User: Which surface does this nanobody cover on its target, the H/ACA RNA-protein complex component Gar1 from Thermoplasmata?

Target: MELLGIVEGITSEGHALVRCASVPELGSAVFDKDRNRIGSVKRILGPVDEPYASVSGEGVSGSLKGAKVYSGQGGNNGRNRGKGRKH

Starting nanobody: QVQLQESGGGLEQPGGSLRLSCATSGVIGRILAMGWYRQAPGKQRELVATFLGRSRIKYADFVEGRFTISRDNAKNTVYLQMNGLRPEDTAVYYCHALIGTGGWEEYNSYWGQGTQVTVSS

Modelled complex:
């Protein structure tokens, strides 16, 4: 597991908002320090020098505020939403 | 109408070198990340190397110092210099970018068509 970042808060939609320390990947699985699955990266947002990941999943709760969270091998690794070519 | 176009793939011997290029067109907004993924037959696509933000670079552990990512900021073009090639590096290499406004709207993921790299024994 690699450190994804620190949870700054929970959004009104119930997502953990993570201030990223590493490269966020859409759809990647996110874990707590004890390797319990929290959810997956839903969106990537924010300034290019200070990106945030929005993490959704059943493991998201307000108790995560201030916690380090980690990314690992997830079901969506290697395939992401593609918008590389459009008519 | 973002388009990413890879080039520079081919067939090489073990220990050989290749240089991949990714040219972009149609970019509107800010590029958060731009770099390279690869997918070997029967495996999931995996990160190889990427720029994050203005100056940060991430390499996958398997790179082991053999590959170097670089870019031409004026052209939004990213390169991957691949040295010390091994048969295990055989894969389709994809250019990838995360592009958005830099605000609180989500970044979108864009992929090229891929370029084949084959390293024979």

Expert: It covers Gar1's strand from Arg43 to Leu45, the following loop through Val48 and Pro51, and a neighbouring loop around Val23. Numbering is sequential along each chain, with no antibody scheme. All structures and binding outcomes here are computed predictions, and none is measured. Each mutant is made from and compared with the reference, the best design so far.

User: What happens with leucine in place of the binder's Gly53 and proline in place of Gly102?

Expert: Computed binding goes down sharply. Both glycines lightly brush the target loop from Gly46 to Asp49, and the mutant has no reliable pose. Crowding or backbone strain at either position could be responsible.

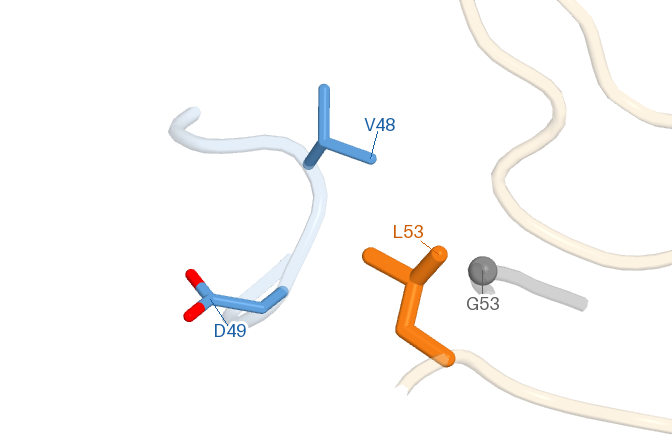
Leucine (orange) in place of Gly53 (gray), with target Val48 and Asp49 (blue). Each close-up shows one of several predicted models, with close polar atoms joined by dashes; the text goes by what most predictions agree on, which may be fewer bonds.

User: And leucine in place of Arg30, with phenylalanine in place of Tyr110?

Expert: The pair is predicted to impair binding. Arg30 in CDR1 rests against target Val48, while Tyr110 has no lasting contact. The mutant's placement is uncertain, so neither substitution can be singled out.

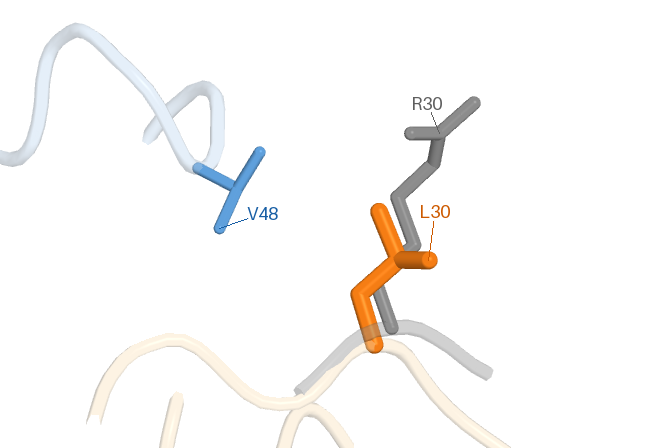
Leucine in place of Arg30, with target Val48.

User: What about aspartate in place of Leu32?

Expert: It is predicted to bind far worse. Leu32 sits against target Val48 and Pro51, and no dependable pose emerges with aspartate. Burying a charge against these nonpolar side chains is probably costly.

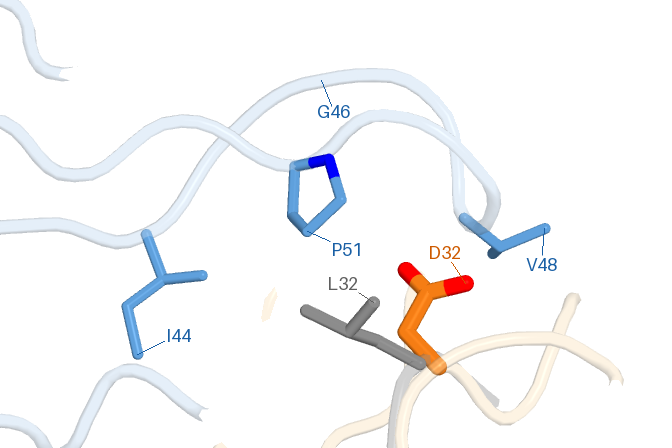
Aspartate in place of Leu32, overlaid on the reference pose, with target Val48 and Pro51.

User: Serine in place of Gly103, plus glycine in place of Glu106?

Expert: This scores far below the reference. In CDR3, Gly103 makes a backbone hydrogen bond with target Gly46, and Glu106 forms a salt bridge with target Arg43. Glycine cannot supply that charge, and serine may disturb the loop, but the mutant's pose is too uncertain to tell.

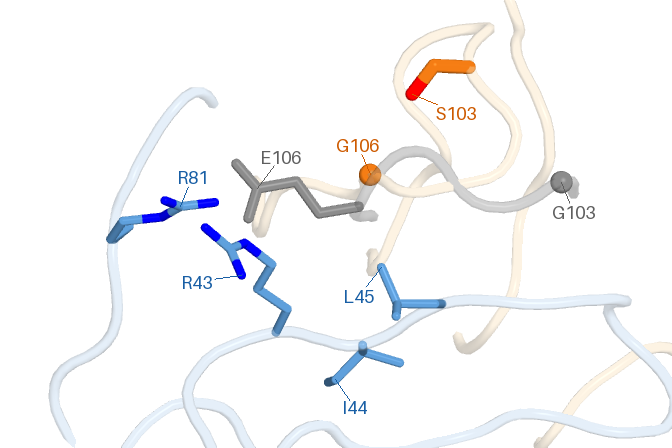
Serine in place of Gly103 and glycine in place of Glu106, overlaid on the reference pose, with target Arg43 to Leu45.

User: How does glutamine in place of Ser109 fare?

Expert: It is predicted to improve binding and becomes the reference. Serine only grazes target Leu26, whereas glutamine lies against target Glu25 and Leu26 and hydrogen-bonds to the latter's backbone, presumably thanks to its longer reach.

The pose also shifts. Binder Gln44 meets target Gln73, and binder Lys58 trades its salt bridge with target Glu2 for contacts with target Ala21 and Ser22. Binder Gly103 loses its backbone hydrogen bond.

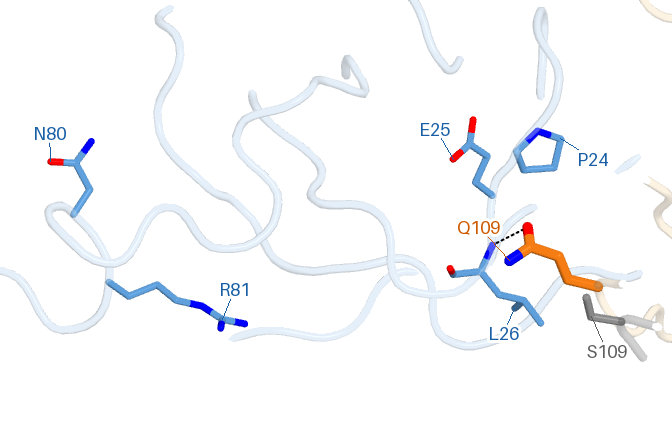
Glutamine in place of Ser109, with target Pro24, Glu25 and Leu26.

User: What about glutamate in place of both Lys58 and Leu98?

Expert: Computed binding falls steeply. Lys58 hydrogen-bonds to the backbone of target Ala21, and Leu98 nestles against target Pro24 and Ile44. The mutant cannot be placed reliably. Glutamate plausibly suits neither site, being a poor hydrogen-bond donor and costly to bury.

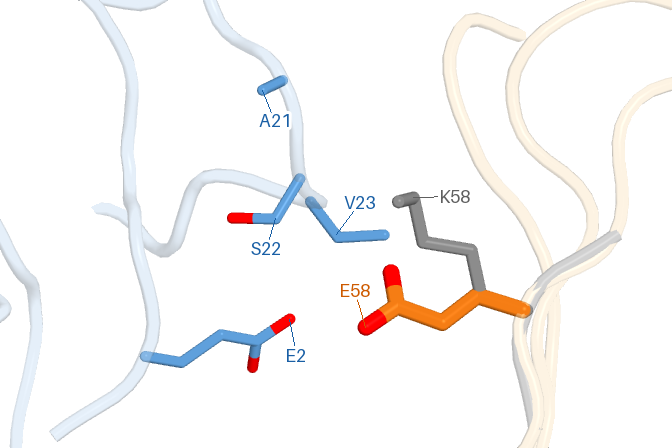
Glutamate in place of Lys58, overlaid on the reference pose, with target Glu2, Ala21 and Ser22.

User: Phenylalanine in place of Arg56, with glycine in place of Asn108?

Expert: That mutant is predicted to bind worse. Position 56 loses its faint contact with target Ala21, while position 108 still skims target Leu26. Elsewhere, binder Arg54 loses a backbone hydrogen bond to target Asp49, and binder Lys58 lets go of target Ala21 and Ser22, suggesting that CDR2 is unsettled.

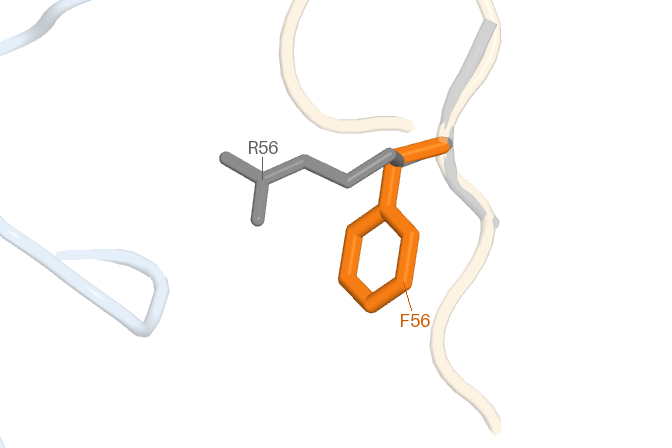
Phenylalanine in place of Arg56, with the reference overlaid on the mutant's pose and no target residue close enough to draw.

User: Tyrosine in place of Leu32 and valine in place of Thr50?

Expert: Together they are predicted to impair binding greatly. Thr50 starts out against target Val23 and Leu32 against target Val48 and Pro51, but the mutant finds no convincing pose. Tyrosine may be too bulky there, though valine could contribute.

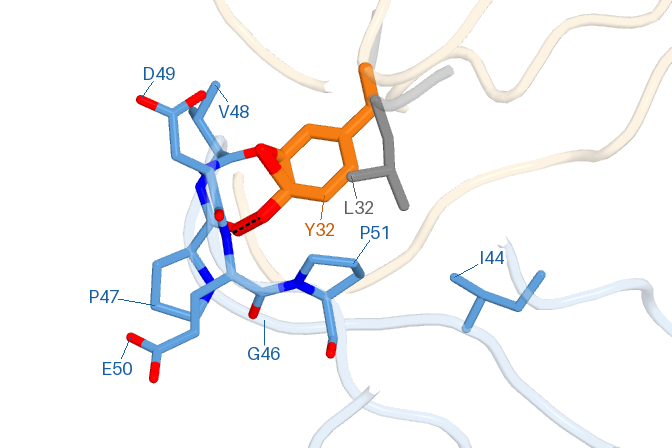
Tyrosine in place of Leu32, with target Ile44, Val48 and Pro51.

User: What follows from isoleucine in place of Arg56 and tyrosine in place of Glu106?

Expert: Computed binding goes down a long way. Tyr106 leans on target Leu45, giving up the salt bridge to target Arg43, and Ile56 makes no persistent contact. Binder Tyr37 also parts from target Glu25. The lost charge pair is a plausible cause, although it is not isolated.

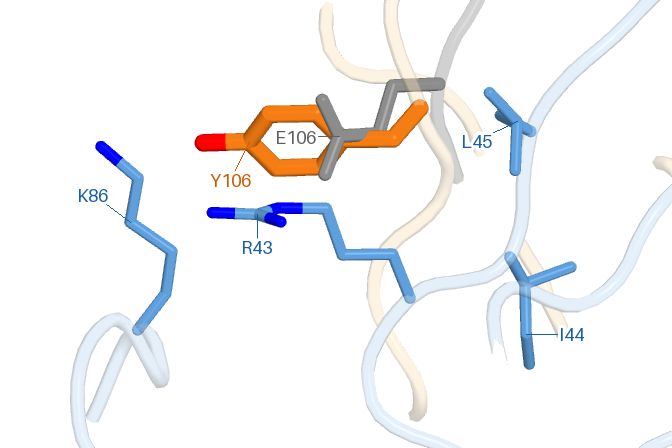
Tyrosine in place of Glu106, with target Arg43 and Leu45.

User: Tyrosine in place of Arg54, with phenylalanine in place of Arg56?

Expert: The mutant scores far below the reference. Arg54 forms a salt bridge with target Asp49, which tyrosine cannot reproduce, while Arg56 hardly reaches target Ala21. Losing that bridge may matter, but there is no trustworthy pose to confirm it.

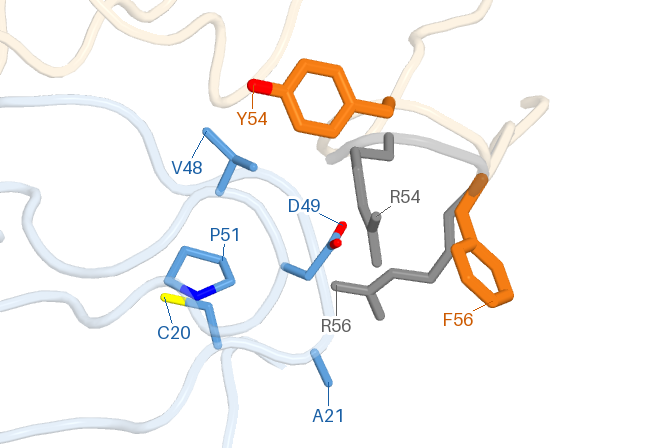
Tyrosine in place of Arg54 and phenylalanine in place of Arg56, overlaid on the reference pose, with target Ala21 and Asp49.

User: And tyrosine in place of Leu32 with serine in place of Asn108?

Expert: This is predicted to bind far worse. Its pose is unresolved. Since Asn108 only brushes target Leu26, and both mutants with Tyr32 fare poorly, suspicion falls on fitting a large ring against target Val48 and Pro51.

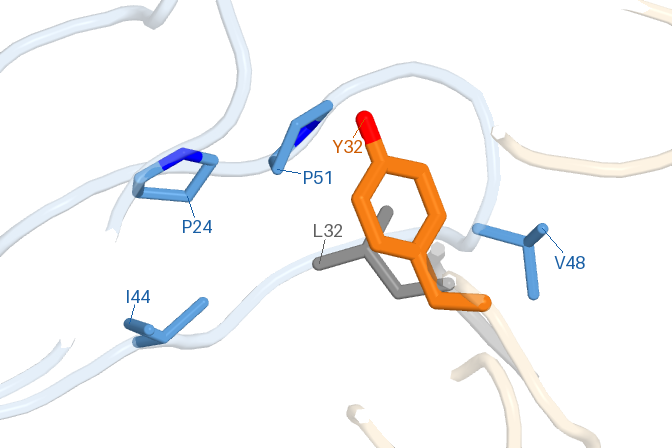
Tyrosine in place of Leu32, with target Pro24, Val48 and Pro51.

User: What does methionine in place of Tyr107 do?

Expert: It is predicted to impair binding severely. Tyr107 lies across target Ile44, Leu45, Gly46 and Val48, pairing backbones with Ile44 and hydrogen-bonding to the backbone of Gly46. Methionine has neither the flat ring nor the hydroxyl, which probably explains why no clear pose remains.

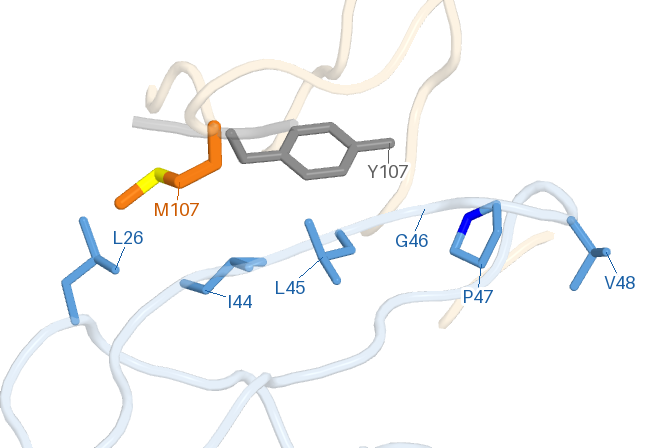
Methionine in place of Tyr107, with target Ile44 to Val48.

User: Aspartate in place of Glu106?

Expert: Computed binding goes down. Aspartate keeps the salt bridge with target Arg43 but loses glutamate's packing against it, probably because it is one carbon shorter.

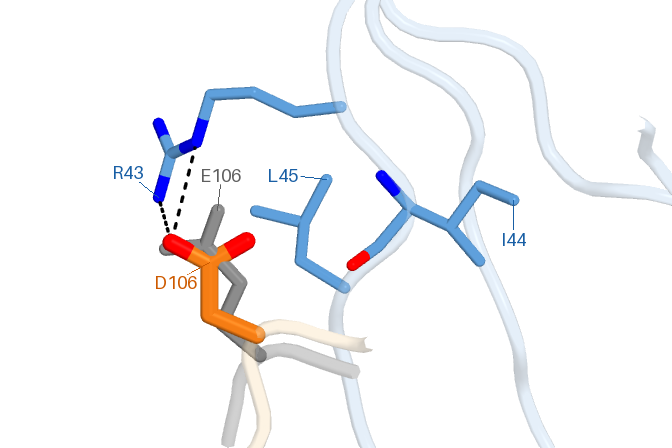
Aspartate in place of Glu106, with target Arg43 to Leu45.

User: What about phenylalanine in place of Leu52, together with aspartate in place of Glu106?

Expert: This mutant is predicted to bind better, and both substitutions join Gln109 in the reference. Leu52 contacts target Ser22 and Val23, and the broader ring also reaches target Pro24 and Pro51. Asp106 retains the salt bridge. Because aspartate alone scores lower, the credit goes to phenylalanine, which seems to fill the space between the target's loops.

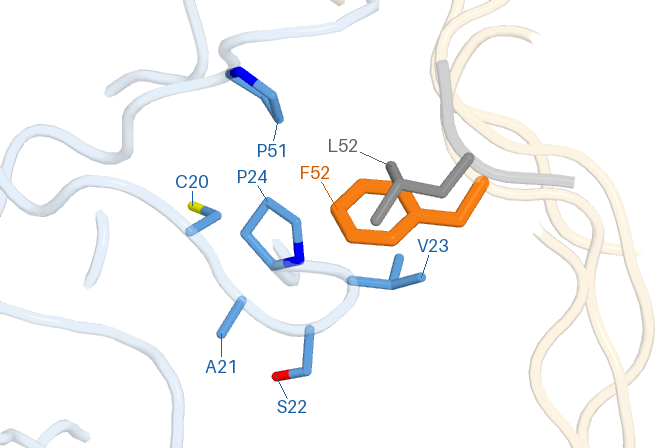
Phenylalanine in place of Leu52, with target Ser22, Val23, Pro24 and Pro51.

User: Leucine in place of Trp104?

Expert: Computed binding drops sharply. Trp104 touches target Leu45 and Tyr52 in the starting design but has no stable contact in this reference, and leucine makes none either. The pose moves, separating binder Ala33, Gln44 and Lys58 from their contacts with target Val23, Gln73 and Ala21, respectively. Direct contacts do not explain this; tryptophan may support the shape of CDR3.

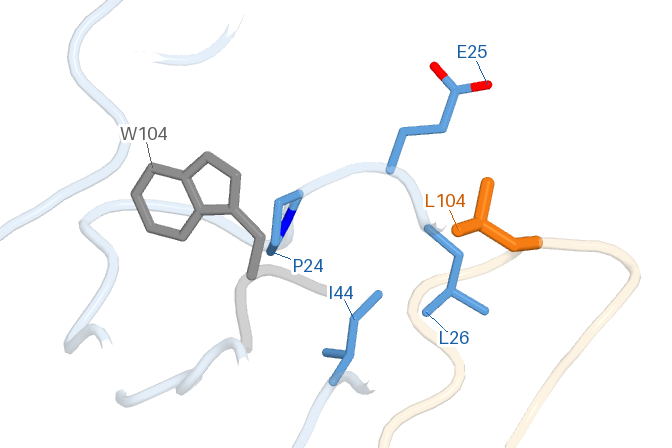
Leucine in place of Trp104, with the reference overlaid on the mutant's pose and target Pro24, Leu26 and Ile44.

User: Tyrosine in place of Arg30 and isoleucine in place of Leu98?

Expert: The pair scores far below the reference. Arg30 contacts target Val48, Leu98 contacts target Pro24 and Ile44, and the mutant has no reliable placement. Either the rigid ring or isoleucine's different branching might spoil the fit.

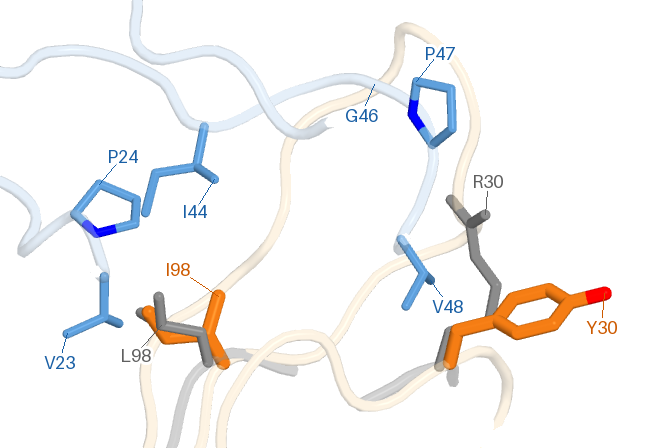
Tyrosine in place of Arg30 and isoleucine in place of Leu98, with target Pro24, Ile44 and Val48.

User: How about serine in place of both Gly29 and Thr50?

Expert: Computed binding goes up, and both serines are carried into the reference. Before and after, position 29 has no consistent target contact and position 50 only grazes target Val23, so the contacts leave the gain unexplained.

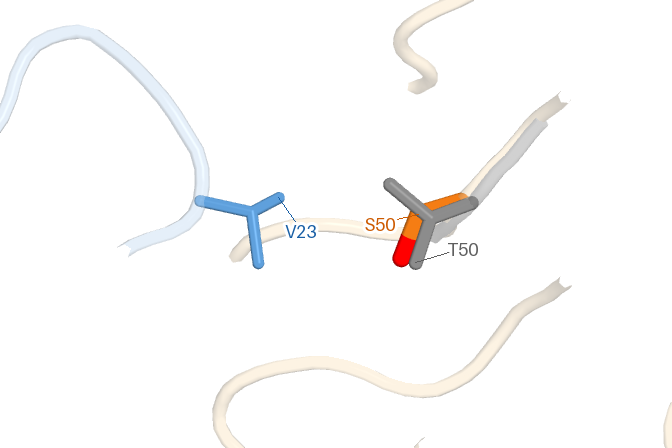
Serine in place of Thr50, with target Val23.

User: Serine in place of Thr101?

Expert: Predicted binding is essentially unchanged, and the reference keeps threonine. Neither residue engages the target steadily, so the missing methyl group probably matters little.

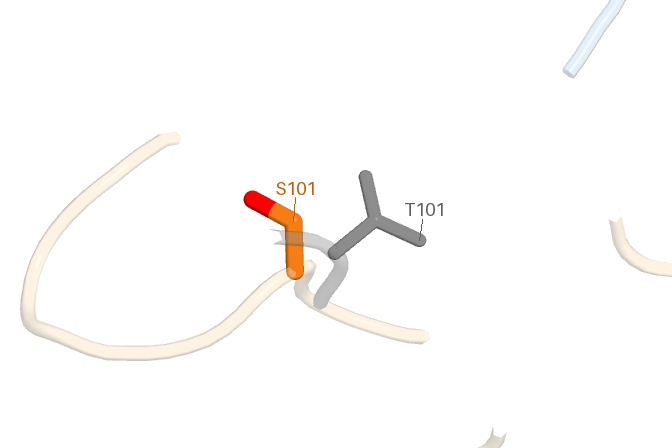
Serine in place of Thr101, with the reference overlaid on the mutant's pose and no target residue close enough to draw.

User: And isoleucine in place of Gly53?

Expert: It is predicted to bind far worse. Glycine sits just within reach of target Val48 and Asp49, and isoleucine leaves the pose undetermined. Alongside the earlier leucine mutant, this suggests that the position has little room or needs glycine's backbone freedom.

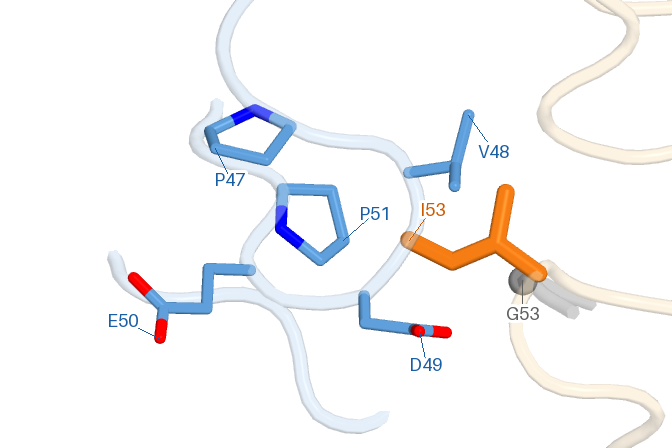
Isoleucine in place of Gly53, overlaid on the reference pose, with target Val48 and Asp49.

User: Which design is best overall?

Expert: It has serine in place of Gly29 and Thr50, phenylalanine in place of Leu52, aspartate in place of Glu106 and glutamine in place of Ser109. It is predicted to bind far better than the starting nanobody, with a confidently modelled interface.

Final nanobody: QVQLQESGGGLEQPGGSLRLSCATSGVISRILAMGWYRQAPGKQRELVASFFGRSRIKYADFVEGRFTISRDNAKNTVYLQMNGLRPEDTAVYYCHALIGTGGWEDYNQYWGQGTQVTVSS

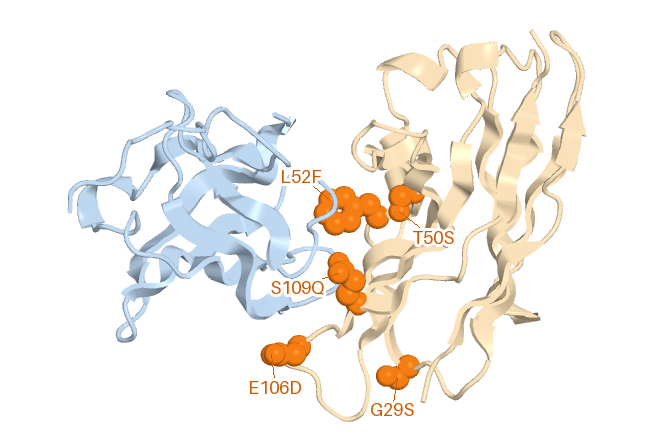
The final complex, with the target pale blue, the binder pale orange and side chains that differ from the start as orange spheres.

User: What does this target want from a binder?

Expert: The predictions favor a closely fitted, largely nonpolar centre: binder Leu32 on target Val48 and Pro51, Phe52 spanning target Val23, Pro24 and Pro51, Leu98 on target Pro24 and Ile44, and Tyr107 along target Ile44 to Val48.

Around it, they favor complementary charges, with binder Arg54 facing target Asp49 and an acidic residue at 106 facing target Arg43, where glutamate does better than aspartate in the direct comparison. Long hydrogen-bond donors, binder Gln109 and Lys58, reach the target backbone at Leu26 and Ala21.

On the binder, the predictions argue against aspartate at 32, bulk at 53, methionine in place of Tyr107 and leucine in place of Trp104, even though that tryptophan ends up without a steady contact. With less certainty, because the substitutions come in pairs, they also discourage a large ring at 32, a charge at 98 and the loss of either salt bridge.